# A helical minibinder against an SRPBCC family protein

The surface this binder covers, on an SRPBCC family protein from Actinomycetes, has two characters. Helices present aromatic and aliphatic side chains, while neighbouring strands and loops mix nonpolar patches with hydrogen-bonding groups and a glutamate.

Target sequence: MPGQPPSVAASDKQVTEPVLEDGIEIDAPIDRVWALVKDVRRMPDWSPQVRSTRLRSGYLEIASGAQFTSLNSEAGLDWTTHGEIVRCTAERELAFRIEENWVIWSFLLERTESGGTRLTQRRETPDGISPLSKKLTETYLGGYEAFTASMRAGMRQTLENIKAEAERGGSI

Starting binder, 78 residues: MKRYSKEQLFKIKKIVVQLYSVMGNTGKSPSEILLKLNKPNLTEKEVREILKEIFVKYFKKDEKEAEKAIDQILKDVE

Backbone model:
């Protein structure tokens, strides 16, 4: 144990959350859904607290490694969040990690037999959650595990917003 | 009857927004309810009712859990 960083390993086990996943079928072709979800700059189109998302200086395109800043607004309060695209595979997956809470959000796409798209949203915490997030959720919410119902409701709303936005261009 | 200053109400709003921030992009927001905290000199009863609606509707807490969270928030802004 002295030659290892055992506290980091134990911390990862205790802080890592179960993967949360939800899905929705969208009556729109996969290339349309992909164009929407791959582009983090379109996040305001389906996430109501996000006013804008811009790639950070030096990044010109949506690709793995690209970093972005979101300006968020809620009830007269403004704040920024920072993310990095960690996986980007055309018409299959976009994933980004949020610096503030260490959560990875991913969108996974599959064609359906009807010519539409099945969109899966996944929440992963492979590095756990940030110390700030742990402290806040423990102080006010009874810990992050007790937060699961709120997270699932928010994930469902995100999927419904994306579905609505993708279908505005016409259903299949 | 305790009334909350504009500064205390701002701190309460900040705590709620920080909790939403740690959720990331949930696609849902308590913005309309949270704006009720912009009124000055709300009583404790009024603040508790506003926060209860947020915790029950948006954080999916039962009333007992919500009251525990609200107690802690109000303690921390005093």
């Amino acid at each position: 144990m002295p030659g290892q960083p055992p506290s980091v390993a134990a911390s990862d086990k205790q802080v890592t959350e179960p993967v949360l996943e939800d899905g929705i079928e969208i009556d729109a072709p996969i290339d349309r859904v992909w164009a929407l979800v791959k582009d983090v700059r379109r996040m305001p189109d389906w996430s109501p607290q996000v006013r804008s998302t811009r790639l950070r200086s030096g990044y010109l395109e949506i690709a793995s490694g690209a970093q972005f800043t979101s300006l968020n607004s809620e009830a007269g309060l403004d704040w920024t969040t920072h993310g990095e695209i960690v996986r980007c595979t055309a018409e299959r997956e976009l994933a980004f990690r949020i610096e503030e809470n260490w959560v990875i959000w991913s969108f996974l796409l599959e064609r359906t037999e009807s010519g539409g798209t099945r969109l899966t949203q996944r929440r992963e915490t492979p590095d756990g959650i940030s110390p700030l997030s742990k402290k806040l959720t423990e102080t006010y919410l009874g810990g992050y595990e007790a937060f699961t119902a709120s997270m699932r409701a928010g994930m469902r709303q995100t999927l419904e917003n994306i579905k609505a936005e993708a279908e505005r261009g016409g259903s299949i | 009857m305790k009334r909350y200053s504009k500064e205390q109400l701002f701190k309460i709003k900040k705590i709620v927004v920080q909790l939403y921030s740690v959720m990331g992009n949930t696609g849902k927001s308590p913005s309309e309810i949270l704006l009720k905290l912009n009124k000055p000199n709300l009583t404790e009863k009024e603040v508790r009712e506003i926060l209860k609606e947020i915790f029950v509707k948006y954080f999916k807490k039962d009333e007992k859990e919500a009251e525990k969270a609200i107690d802690q928030i109000l303690k921390d802004v005093e």

The binder's first helix spans the site, from target L77 and W79 to Y140, L141 and F147. The following loop and second helix meet target E74 and A75, the third helix reaches F147 and S150, and the fourth rests against Y140. All complexes here are computed models, and the outcomes are predictions, not measurements. Each variant substitutes binder residues in the best design so far and is compared with it.

## 1. M23W and L34Y

M23, in the first helix, lies against target F147, S150 and M151; L34, in the second, meets target E74 and A75. The variant underperforms in silico and cannot be placed reliably. Either new ring may be too bulky for its site.

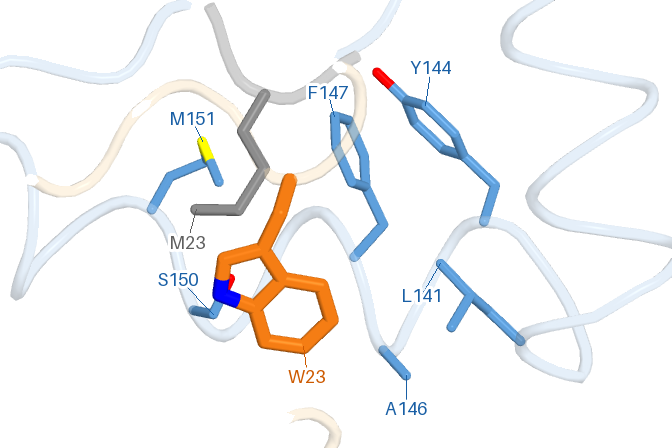
M23W, with the old side chain gray, the new one orange, and target residues including F147, S150 and M151 blue. Dashes in these pictures mark polar contacts in a single prediction; the text goes by what most predictions agree on, which may be fewer bonds.

## 2. A69L and Q72Y

In the fourth helix, A69 grazes target Y140 and Q72 rests against it. Enlarging both is expected to hurt badly. No dependable complex emerges, so crowding around that tyrosine is only a guess.

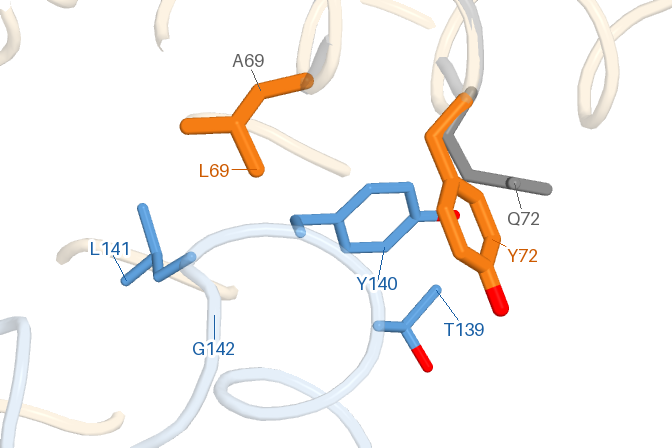
Q72Y and A69L near target Y140 and L141, overlaid on the earlier design's pose.

## 3. F10Y and Y20Q

Both sit in the first helix, where F10 contacts target L77 and Y20 has no consistent partner. This variant outperforms the start in silico by a wide margin, and both substitutions are carried forward.

Y10 keeps the L77 contact, and Q20 brushes target Q49 and E74. Nearby, binder S21 and V22 gain backbone hydrogen bonds to target N101 and R123, respectively. A slimmer amide may suit this polar patch better than a ring, though the two substitutions cannot be credited separately.

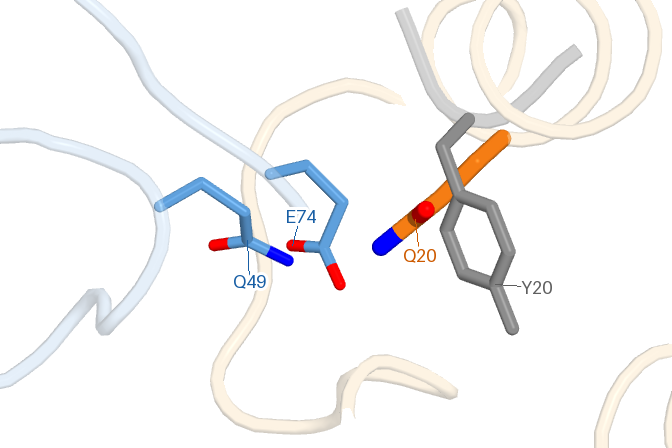
Y20Q beside target Q49 and E74.

## 4. Y58N and A69I

Y58, in the third helix, hydrogen-bonds through its backbone to target S150, while A69 just reaches target Y140. The pair underperforms severely in silico. I69 does settle against Y140, but N58 makes no lasting contact. Perhaps the lost ring supported the third helix, or extra bulk at position 69 displaces the binder.

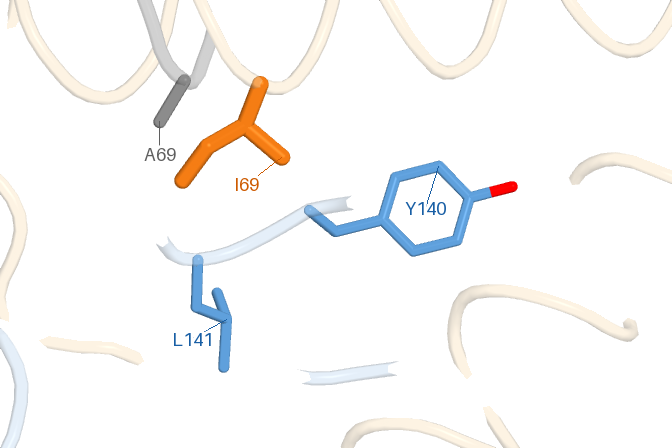
A69I beside target Y140 and L141.

## 5. P30Y and F59N

Loop residue P30 skims target E74, and F59, in the third helix, leans on target F147. Replacing them is expected to hurt greatly, and the binder's placement becomes uncertain. Losing either proline's rigidity or the contact between aromatic rings could be responsible.

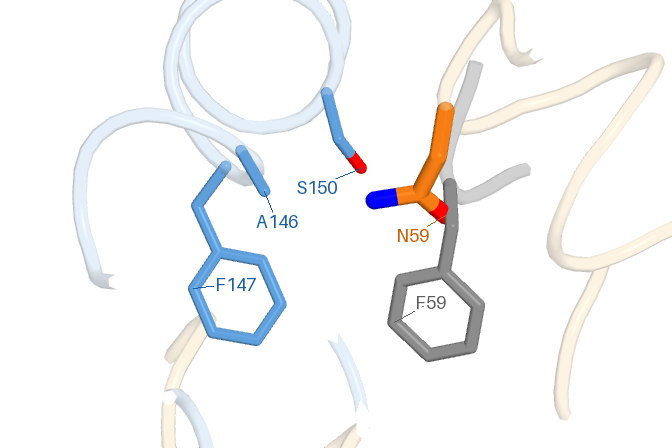
F59N near target A146, F147 and S150, overlaid on the earlier design's pose.

## 6. Q20K and N25H

Q20 lightly contacts target Q49 and E74; N25, in the loop, touches target V50 and hydrogen-bonds to target N72. In silico, the variant underperforms. K20 gains a hydrogen bond to Q49 and a salt bridge with E74, but H25 trades the asparagine's partners for target G154. A poorer loop fit may outweigh the charge pairing.

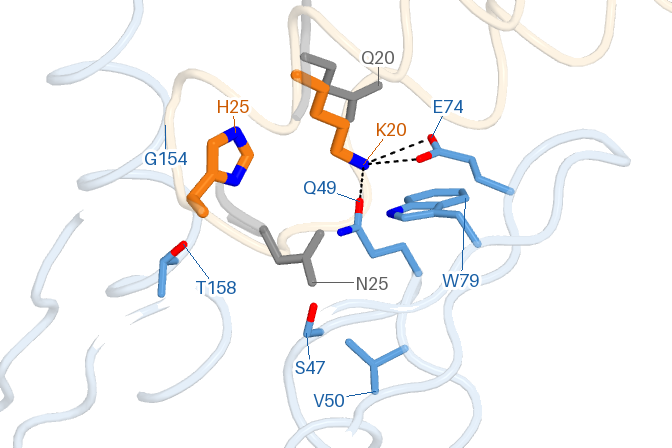
N25H and Q20K among target Q49, V50, E74 and G154.

## 7. S31T and I73Y

S31, in the second helix, hydrogen-bonds to target E74 through both backbone and side chain; I73, in the fourth, contacts target Y140. Together the substitutions are expected to hurt substantially. With no trustworthy arrangement to inspect, I can only suspect that threonine's methyl or tyrosine's ring lacks room.

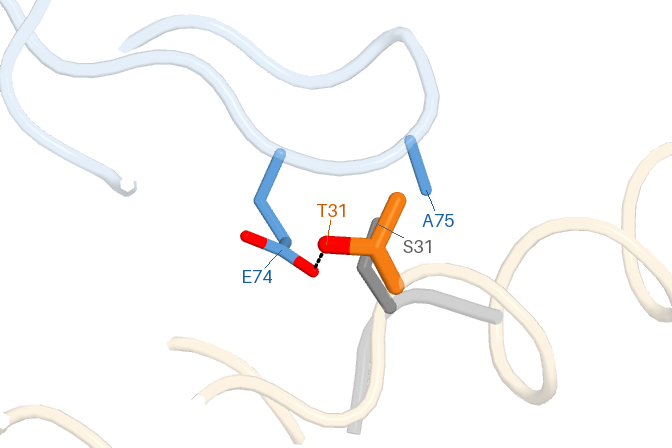
S31T beside target E74 and A75.

## 8. S29Q and L34T

Loop residue S29 hydrogen-bonds to target E74, and L34 covers target A75. This combination underperforms heavily in silico. Q29 gives up the hydrogen bond and lies against target Q49, while T34 still reaches A75. Glutamine may be too long to reproduce serine's geometry, although losing leucine could also matter.

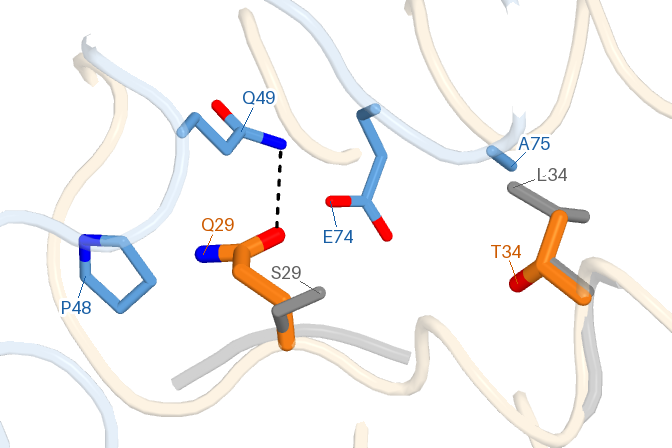
S29Q and L34T near target Q49, E74 and A75.

## 9. L19R and F59Q

L19, in the first helix, nestles among target L136, Y140 and L141, and F59 meets target F147. The changes are expected to hurt considerably, leaving no reliable docking. Putting a charge and an amide against nonpolar surfaces probably strips them of water without offering compensating partners.

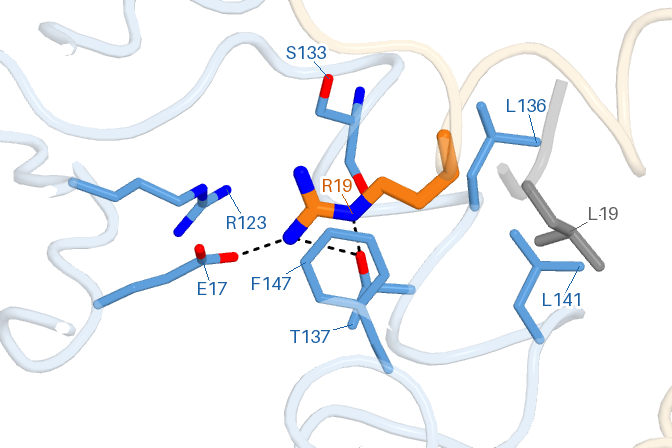
L19R among target S133, L136, T137 and L141.

## 10. M23H and K61T

M23 contacts target F147, S150 and M151, while loop residue K61 lies along target L141. The resulting design underperforms in silico. H23 retains F147 and M151, and T61 only grazes target A146. Histidine may suit this greasy patch less well than flexible methionine, but its effect is not isolated.

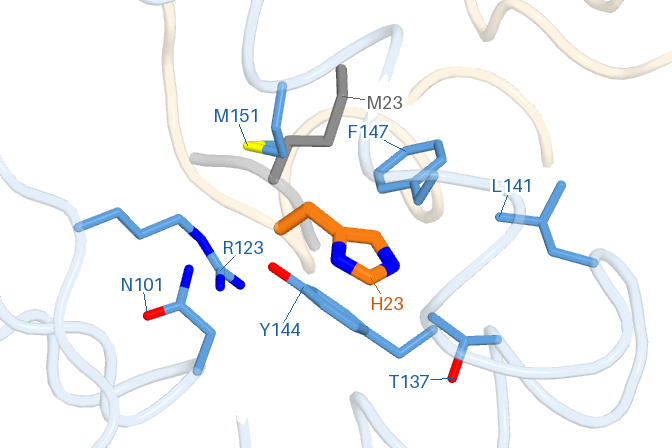
M23H near target L141, F147 and M151.

## 11. F59R and D76V

F59 sits against target F147; D76, in the fourth helix, touches and hydrogen-bonds to target Y140. The variant underperforms sharply in silico, with its position unresolved. Valine's side chain cannot keep that hydrogen bond, and arginine is probably a poor replacement for a nonpolar ring.

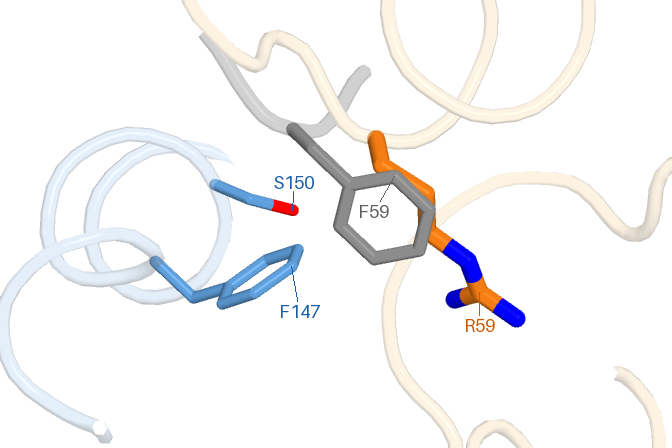
F59R beside target F147 and S150.

## 12. K13L and L34M

K13, in the first helix, hydrogen-bonds to the backbone of target A75, which L34 also touches. These substitutions are expected to hurt a great deal. L13 merely brushes target A75 and L77, while M34 contacts E74 and A75. The binder's loop also loses contacts with target A153 and G154, suggesting a wider shift in fit.

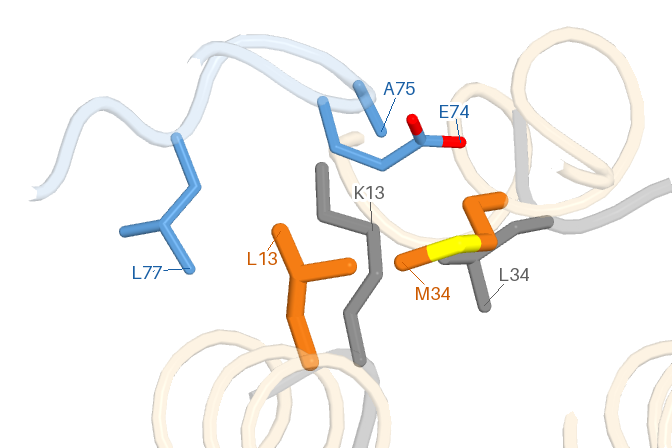
L34M and K13L near target E74, A75 and L77.

## 13. L34I and Q72W

L34 rests on target A75, and Q72 on target Y140. Here the design underperforms in silico by a large margin and finds no convincing placement. Isoleucine's branching might disturb the second helix, or tryptophan might crowd Y140.

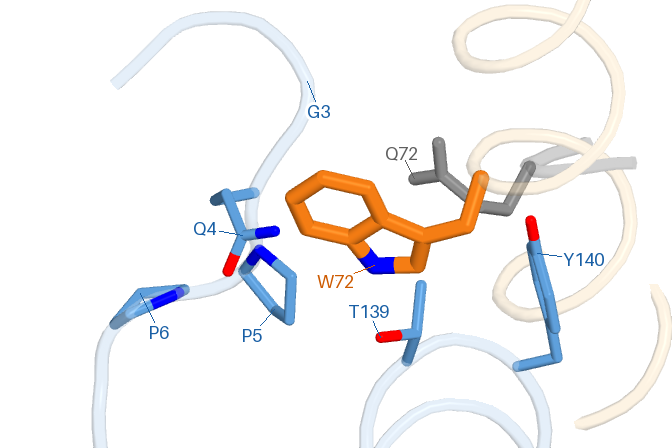
Q72W near target P5, P6, T139 and Y140.

## 14. L19V and Q20R

L19 contacts target L136, Y140 and L141, while Q20 skims target Q49 and E74. The exchange is expected to hurt markedly. V19 keeps Y140 and L141 but loses L136, and R20 forms a salt bridge with E74. Valine may fill the space poorly; again, a salt bridge does not ensure a better prediction.

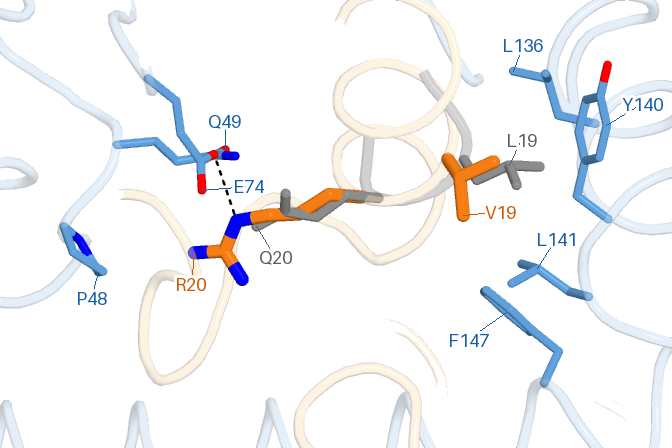
L19V and Q20R with target E74, L136, Y140 and L141.

## 15. Q18A and K60Y

Q18, in the first helix, lies against target L136, and loop residue K60 against target A149 and S150. This pair is expected to help, and both substitutions join the best design so far.

A18 scarcely reaches L136, whereas Y60 spreads over target S150, A153 and G154 and makes a backbone hydrogen bond to S150. Binder Q20 now hydrogen-bonds to target Q49 and E74, although binder K13 and S21 lose their bonds to target A75 and N101. The small target residues plausibly offer a shelf for the ring, and alanine may stabilize its own helix.

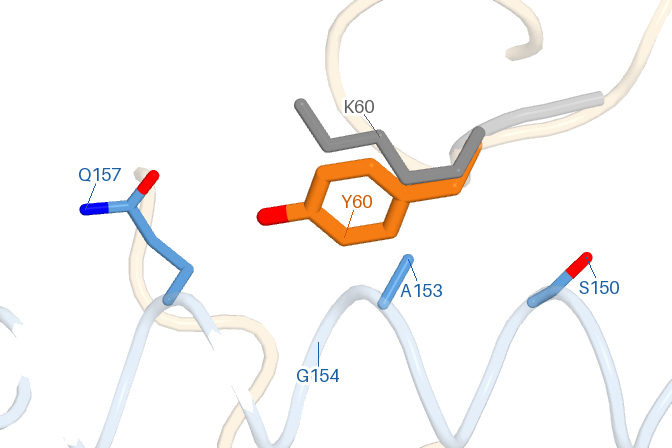
K60Y near target S150, A153 and G154, with the old binder overlaid on the new pose.

## 16. L19M and K61L

L19 touches target L136, Y140 and L141. K61 contacts target L141 and S150, hydrogen-bonding to S150 and the L141 backbone. The variant outperforms the best design so far in silico, and both substitutions stay.

M19 keeps Y140 and L141, while L61 makes only glancing contacts. Binder V22 and M23 now reach target L141, and binder E65 reaches target A146. Flexible methionine may let the nonpolar cluster settle, but contacts at the substituted positions do not themselves explain the gain.

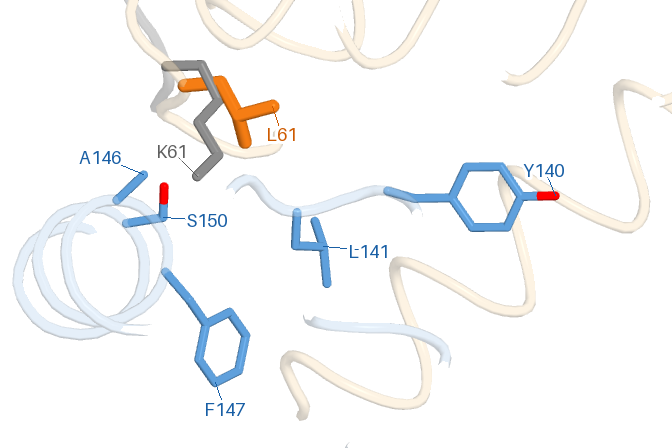
K61L near target Y140, L141 and S150.

## What this target wants

The best design overall comes from variant 16. It carries F10Y, Q18A, L19M, Y20Q, K60Y and K61L, and far outperforms the start in silico, with a confidently modelled interface.

Final sequence: MKRYSKEQLYKIKKIVVAMQSVMGNTGKSPSEILLKLNKPNLTEKEVREILKEIFVKYFYLDEKEAEKAIDQILKDVE

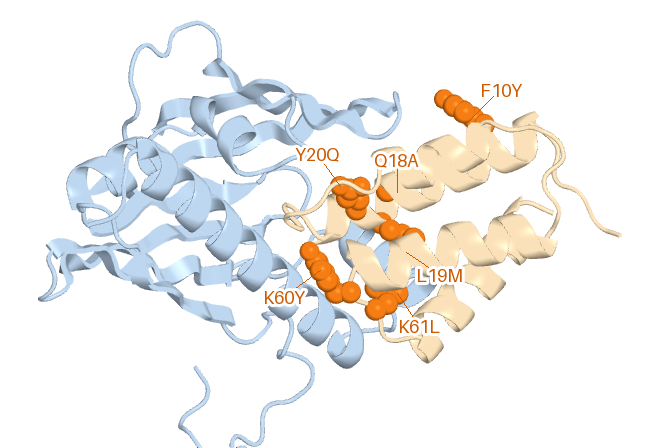
The final complex, target pale blue and binder pale orange, with side chains that differ from the start as orange spheres.

The predictions favor a nonpolar centre, with binder I15, M19, V22 and M23 covering the patch formed by target L136, Y140, L141 and F147. Beside it, they favor keeping binder F59 and placing tyrosine at position 60, over target S150, A153 and G154. Binder Y10 and V17 cover target L77, binder L34 meets target A75, and binder Q72, I73 and D76 gather around target Y140. Near target Q49 and E74, the preference is for neutral hydrogen-bonding side chains: glutamine at binder position 20 and serines at 29 and 31, with N25 retained in the loop.

The models disfavor variants with positive charge at 19 or 20, valine at 19, polar replacements at 59, rings at 23, extra bulk at 69, 72 or 73, or any tested replacement of L34. Because every substitution came with a partner, these preferences are inferences from pairs.